Researcher: The target is the bacterial peptidoglycan-associated lipoprotein Pal: MLATMIHFDYDKAILRGGDAAVLDQKVAILQANPGLRIRISGHCDERGSDEYNLALGNRRATAAKQYLVSHGIDAGRVETVSYGEERPLDPGHNEDAWSKNRRDEFDILAGGDALKQP

The starting minibinder is: QRPLSKSEREEFGEMAMDAMDKIEKAELKGPVSDEDIKEIIKEMFRKSKDPRSLLNHALKVFKFRPDLQRLFKEAYEEVQ

In silico complex, binder last:
């Protein structure tokens, strides 16, 4: 699915092994739909400072964008943004919550009205 | 013990991410020693006008990373 998230280990922006399969599905969808543009939003758990986590979120979004671009997606079709720790999926203060929050989200900016299956 | 200004905290965030990126890239090539990591951290202290305040801020940012806290403390002492 285009909206399937990827997740990260604490303090890391390196893509994990299972992330390639998720991102490959997005490459296929983007290739089948040339007018599709997306935004990747990088997110962190609460640990650290606002400024540090804004930078970390940017690295997480950029890592996913670089993967898509290296697999043939034009860079102009992919925007990135970082929300740092400001938008938790789970506001809890434990590893279950934190693991959900360390993520990239994928949103459609344009061209999503009638997506063709790859 | 003074708190860093907003602009100093933003600069720290950028420097820390650059340092973490270097460490992660080096780890892809093989084990990274504490000495390699400390040398990266020492450059942050060498550029700082107030290394003590930078150290205190780094320890807060890395509250949940005792490995990094130790290396920041050691690097600080080694550049004094």
């Amino acid at each position: 699915m285009l909206a399937t998230m990827i997740h990260f280990d604490y303090d890391k922006a390196i893509l994990r092994g299972g992330d390639a399969a998720v991102l490959d599905q997005k490459v296929a969808i983007l290739q089948a739909n040339p007018g599709l543009r997306i935004r990747i939003s990088g997110h962190c758990d609460e640990r650290g400072s606002d400024e540090y986590n804004l930078a970390l979120g940017n690295r997480r979004a950029t890592a996913a964008k670089q993967y898509l671009v290296s697999h043939g997606i034009d860079a102009g079709r992919v925007e990135t943004v970082s929300y740092g720790e400001e938008r938790p999926l789970d506001p809890g203060h434990n590893e279950d919550a934190w693991s959900k929050n360390r993520r990239d989200e994928f949103d459609i900016l344009a061209g999503g009205d009638a997506l063709k299956q790859p | 013990q003074r708190p860093l200004s907003k602009s100093e905290r933003e600069e720290f965030g950028e420097m820390a991410m650059d340092a973490m990126d270097k460490i992660e890239k080096a780890e892809l090539k093989g084990p990274v020693s504490d000495e390699d990591i400390k040398e990266i951290i020492k450059e942050m202290f060498r550029k700082s006008k107030d290394p003590r305040s930078l150290l205190n801020h780094a320890l807060k940012v890395f509250k949940f990373r005792p490995d990094l806290q130790r290396l920041f403390k050691e690097a600080y002492e080694e550049v004094q």

Modeller: All structures and outcomes here are computed predictions, with no experimental check.

Researcher: The first candidate carries Met20Tyr, in the binder's first helix. What happens?

Modeller: Met20 only grazes Pal's Asp11 and Tyr52. Predicted binding is reduced, so the starting design remains the baseline. The tyrosine variant has no reliable placement on Pal; a rigid ring may fit less easily here than flexible methionine.

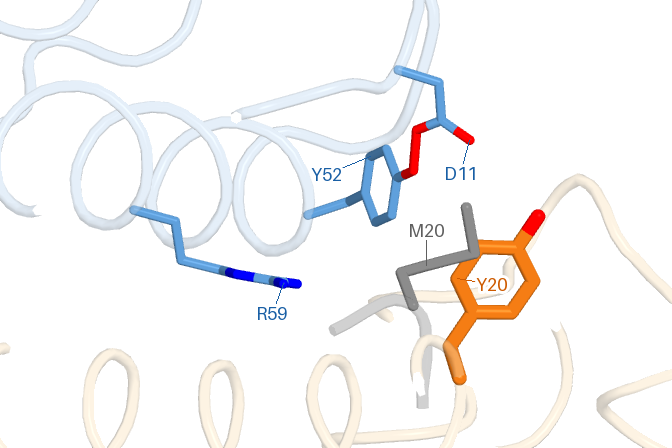
Met20Tyr near Pal's Asp11, Tyr52 and Arg59, with the old side chain gray, the new one orange and target residues blue. Only one of the repeated predictions is pictured each time, with dashes for its possible hydrogen bonds; the description keeps to bonds found in a majority of the models.

Researcher: What about Phe64Met, in a binder loop?

Modeller: Phe64 rests against Pal's Tyr10 and Arg47. This candidate comes out behind in the prediction. Its docking is uncertain, but methionine plausibly lacks the flat face that suits a tyrosine ring or an arginine's planar tip.

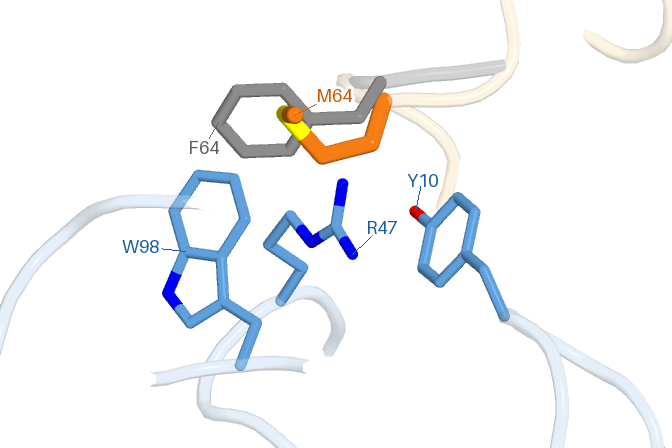
Phe64Met laid onto the earlier pose, with Pal's Tyr10, Arg47 and Trp98.

Researcher: And next door, Arg65Phe?

Modeller: Arg65 lies against Pal's Tyr10 and forms a salt bridge with its Asp11. The mutation is predicted to be harmful. No dependable complex emerges, perhaps because phenylalanine cannot pair with the aspartate's charge.

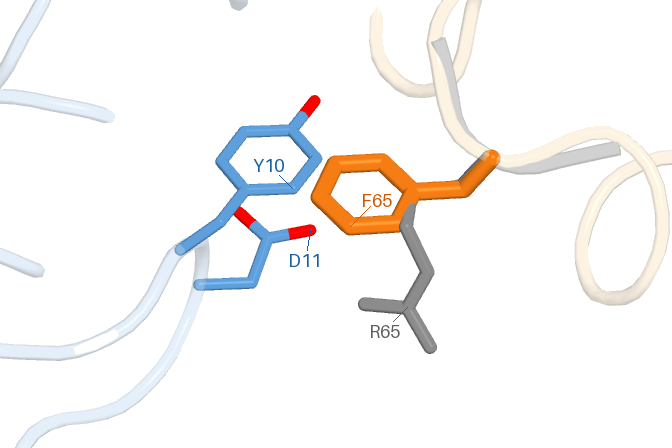
Arg65Phe overlaid on the earlier pose, beside Pal's Tyr10 and Asp11.

Researcher: How does Arg65Tyr compare with the baseline?

Modeller: The same contacts with Pal's Tyr10 and Asp11 are at stake, and predicted binding is reduced. The placement is again unsure. A hydroxyl can make hydrogen bonds, but is probably no substitute for arginine's positive charge.

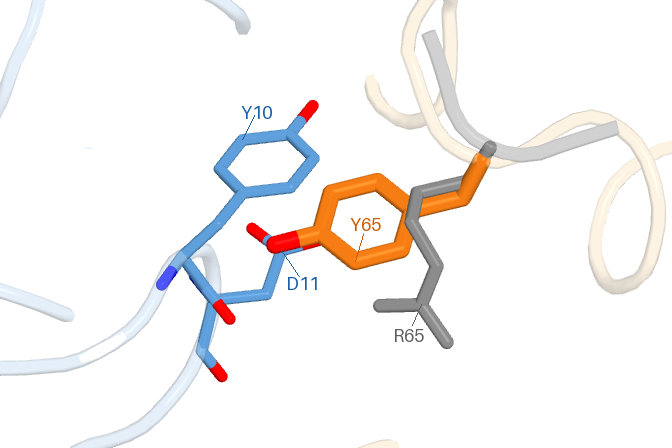
Arg65Tyr overlaid on the earlier pose, beside Pal's Tyr10 and Asp11.

Researcher: What does Phe64Leu do?

Modeller: It removes the ring that meets Pal's Tyr10 and Arg47, and is predicted to be harmful. The new contacts cannot be trusted, but together with methionine this suggests that hydrophobicity alone is insufficient here.

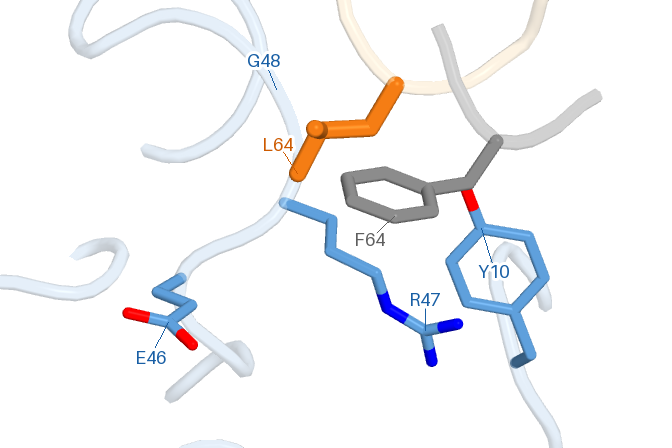
Phe64Leu with Pal's Tyr10, Glu46, Arg47 and Gly48.

Researcher: And Phe64Arg?

Modeller: This puts a charge in place of the ring beside Pal's Tyr10 and Arg47. It falls behind in the prediction, with no settled arrangement. Arginine may be repelled by the target's Arg47, though losing the aromatic ring is what all three substitutions share.

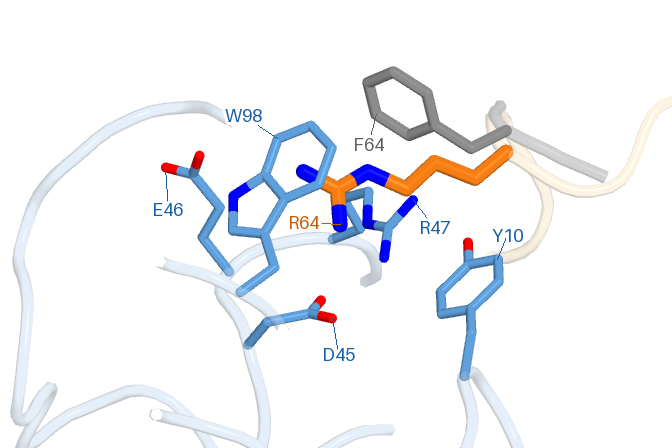
Phe64Arg laid onto the earlier pose, with Pal's Tyr10, Asp45, Glu46, Arg47 and Trp98.

Researcher: Back in the first helix, what about Glu10Lys?

Modeller: Glu10 sits against Pal's Glu51. Predicted binding is greatly improved, and this becomes the baseline. Lys10 only brushes Glu51, so the benefit probably comes from removing repulsion between two acids. Elsewhere, the binder's Met20 now settles against Pal's Tyr52, and the binder's Glu24 against Pal's Ala13.

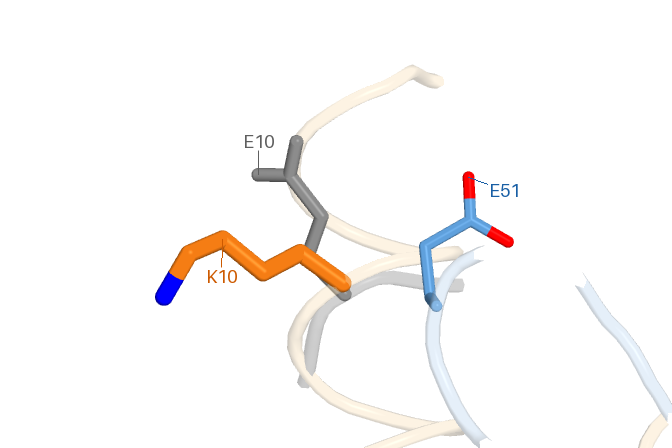
Glu10Lys beside Pal's Glu51.

Researcher: With Lys10 kept, how does Leu28Glu fare?

Modeller: Leu28, further along that helix, contacts Ile14 in a Pal loop. The candidate comes out far behind in the prediction and cannot be placed reliably. A carboxylate is likely a poor partner for isoleucine's hydrocarbon side chain.

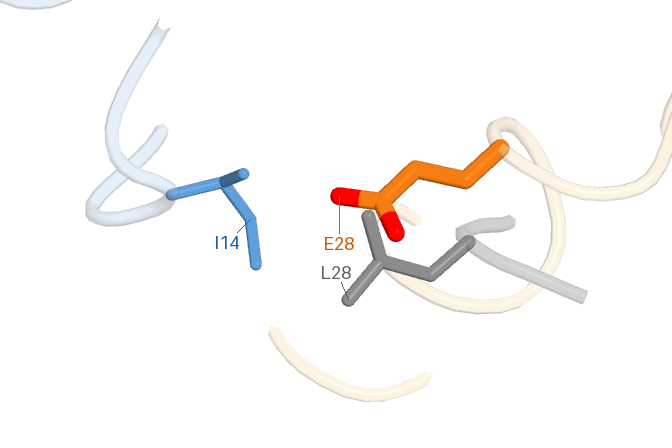
Leu28Glu beside Pal's Ile14.

Researcher: What about Glu24Lys?

Modeller: Glu24, also in the first helix, nestles against Pal's Lys12, Ala13 and Ile14, hydrogen bonding to the backbone of the latter two. Predicted binding is sharply reduced, and the docking becomes uncertain. Lysine cannot accept hydrogen bonds from backbone amides and may repel the target's Lys12, either of which could explain this.

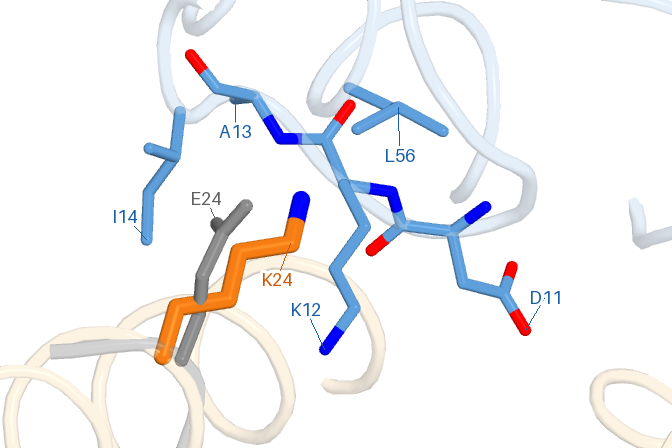
Glu24Lys laid onto the earlier pose, with Pal's Asp11, Lys12, Ala13, Ile14 and Leu56.

Researcher: And Asp21Phe, one helical turn earlier?

Modeller: Asp21 touches Pal's Arg59 and forms a salt bridge with it. The mutation is predicted to be very helpful and joins Lys10 in the baseline. Phe21 keeps contact with Arg59 while reaching Pal's Ala13 and Ile14. Covering that nonpolar patch seems worth more than the salt bridge. A close approach of like charges, between the binder's Lys25 and Pal's Arg59, also disappears.

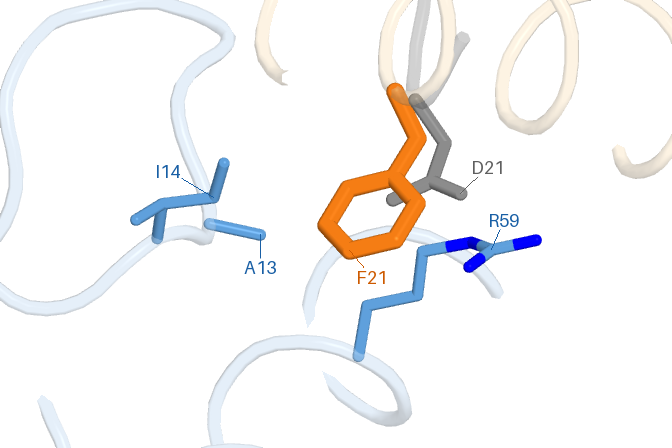
Asp21Phe with Pal's Ala13, Ile14 and Arg59.

Researcher: What does His57Tyr do in the binder's third helix?

Modeller: His57 makes a hydrogen bond to Ser49 in a Pal loop. This candidate comes out ahead in the prediction, so the baseline now holds Lys10, Phe21 and Tyr57. Tyrosine keeps a hydrogen bond to Ser49 and also leans against it, suggesting that the larger ring fits more snugly.

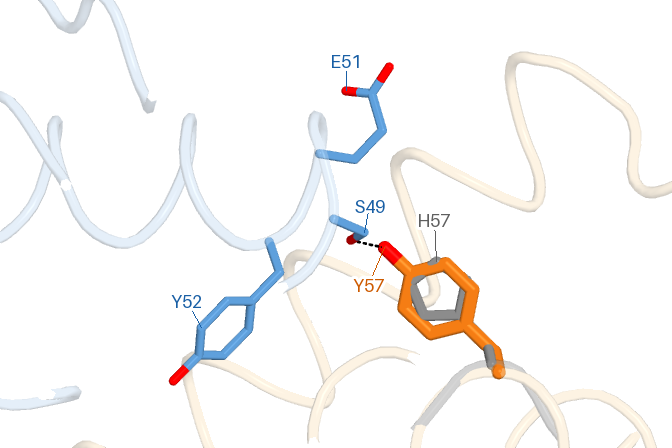
His57Tyr with Pal's Ser49, Glu51 and Tyr52.

Researcher: What if Phe21Asp restores the aspartate?

Modeller: Phe21 spans Pal's Ala13, Ile14 and Arg59. Predicted binding is greatly reduced. Aspartate regains the salt bridge to Arg59 but misses the other two, and the binder's Met20 loses a contact it has with Pal's Asp11 in the baseline. This supports the value of nonpolar coverage.

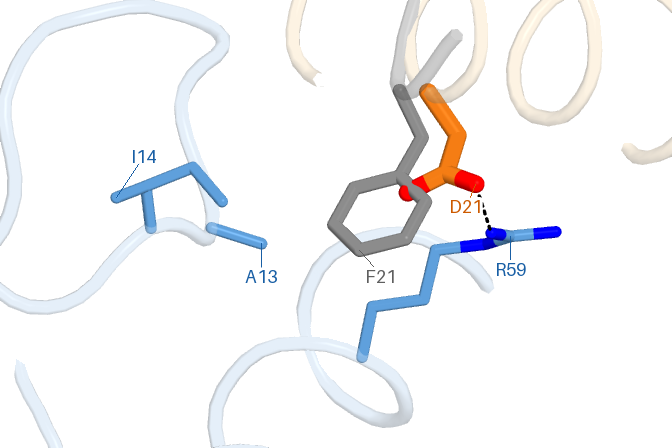
Phe21Asp with Pal's Ala13, Ile14 and Arg59.

Researcher: How about Arg65Glu?

Modeller: Arg65 still contacts Pal's Tyr10 and pairs with its Asp11. The reversal is predicted to be harmful. Glutamate touches Tyr10 and hydrogen bonds to it, but the salt bridge is gone, a likely cost in all three substitutions here. The binder's Met20 and Phe64 also lose their packing against Pal's Asp11 and Arg47, respectively.

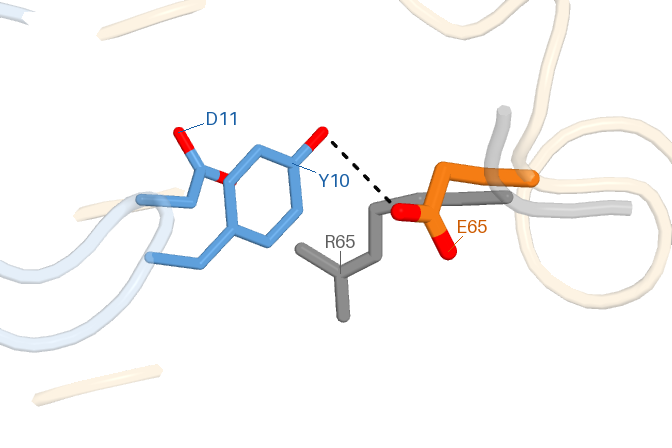
Arg65Glu beside Pal's Tyr10 and Asp11.

Researcher: And Leu28Trp?

Modeller: Leu28 rests on Pal's Ile14. The candidate lands far behind in the prediction. Tryptophan makes no lasting target contact, and the binder's Phe21 loses its contact with Ile14 too. Taken with glutamate, this suggests the site needs a nonpolar side chain of modest size.

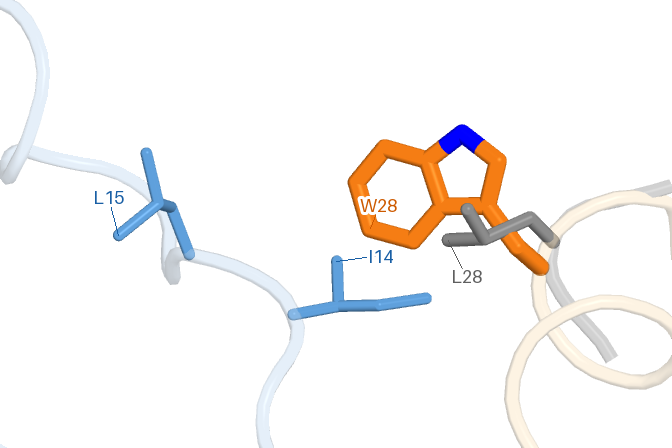
Leu28Trp near Pal's Ile14 and Leu15.

Researcher: What happens with Phe21Glu?

Modeller: It replaces the ring touching Pal's Ala13, Ile14 and Arg59, and is predicted to be very harmful. Glutamate contacts only Arg59, forming a salt bridge. Its extra length over aspartate apparently cannot replace the ring's nonpolar surface.

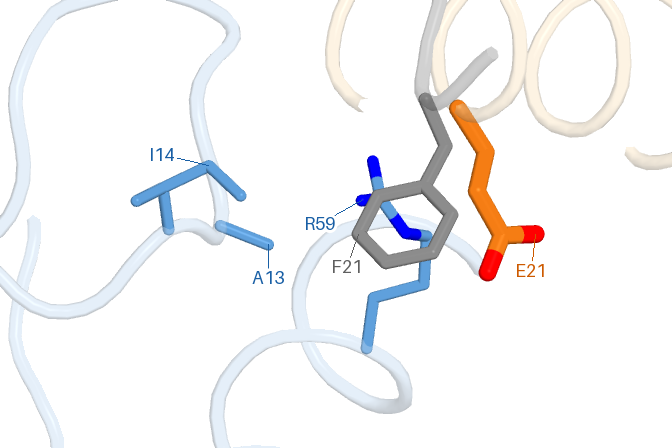
Phe21Glu with Pal's Ala13, Ile14 and Arg59.

Researcher: What about Gly13Glu, in the binder's first helix?

Modeller: Gly13 lightly skims Glu51, Tyr52 and Ala55 on a Pal helix. Predicted binding is strongly reduced, with no trustworthy docking. Glycine probably lets the helices approach closely, whereas glutamate adds bulk and a negative charge near the target's Glu51.

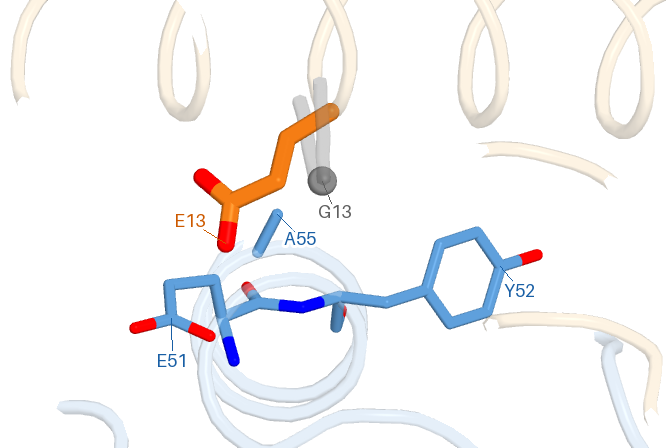
Gly13Glu with Pal's Glu51, Tyr52 and Ala55.

Researcher: How does Phe21Gln fare?

Modeller: Phe21's contacts with Pal's Ala13, Ile14 and Arg59 are again at stake. Glutamine comes out far behind in the prediction. It reaches only Arg59, and the binder's Met20 slips from Pal's Asp11. Since glutamine is neutral, the shared problem at this position is probably lost nonpolar contact more than charge.

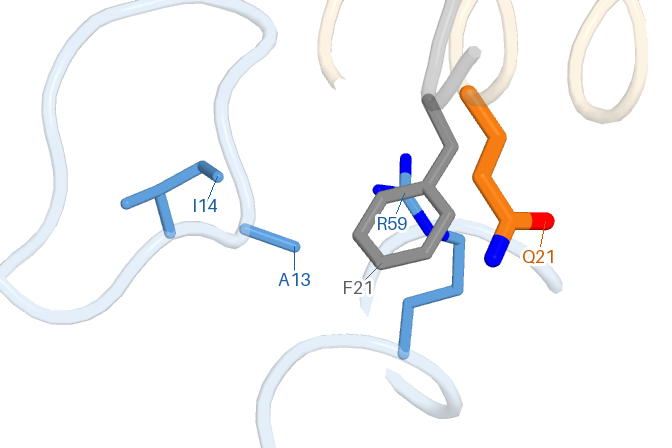
Phe21Gln with Pal's Ala13, Ile14 and Arg59.

Researcher: And Phe62Ile, in the third helix?

Modeller: Phe62 lies against Pal's Tyr52. The mutation is predicted to be very harmful. Isoleucine finds no consistent target contact, and the binder's Met20 again loses its packing against Pal's Asp11. The shorter, branched side chain probably cannot reach the tyrosine.

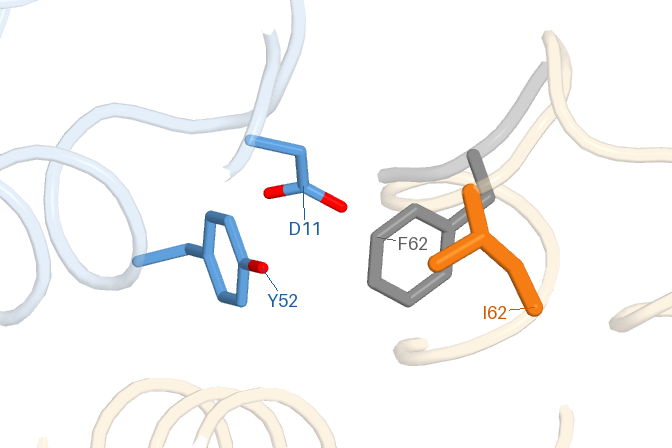
Phe62Ile with Pal's Asp11 and Tyr52.

Researcher: Which candidate ranks highest overall?

Modeller: The one combining Glu10Lys, Asp21Phe and His57Tyr, which is far ahead of the start in the prediction and has a confidently modelled interface: QRPLSKSERKEFGEMAMDAMFKIEKAELKGPVSDEDIKEIIKEMFRKSKDPRSLLNYALKVFKFRPDLQRLFKEAYEEVQ

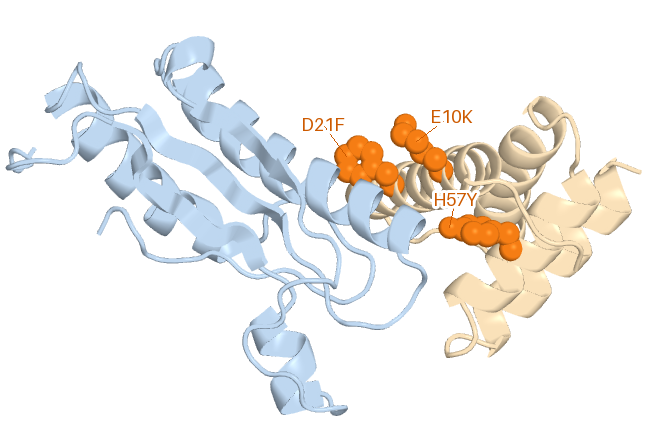
The final complex, with Pal pale blue, the binder pale orange and side chains that differ from the start as orange spheres.

Researcher: What does Pal want from a binder, then?

Modeller: The predictions favor nonpolar cover over Pal's Ala13 and Ile14, supplied by an aromatic ring at binder position 21 and a leucine-sized group at 28, with the binder's Glu24 hydrogen bonding to that loop's backbone.

Around Pal's Tyr52, they favor the binder's aromatic Phe62 and flexible Met20. The binder's Ala16, Met17 and Val61 also line that site, though no candidate varies them. In the binder's loop, the preference is for a ring at 64 against Pal's Arg47, and arginine at 65 for Pal's Tyr10 and Asp11. Tyrosine at binder position 57 suits Pal's Ser49, while lysine at 10 and glycine at 13 suit the surface around Pal's Glu51.

On the binder, the predictions argue against acids at 10 and 13, charge reversal at 24 or 65, acidic or amide side chains at 21, an acid or great bulk at 28, and giving up the rings at 62 and 64.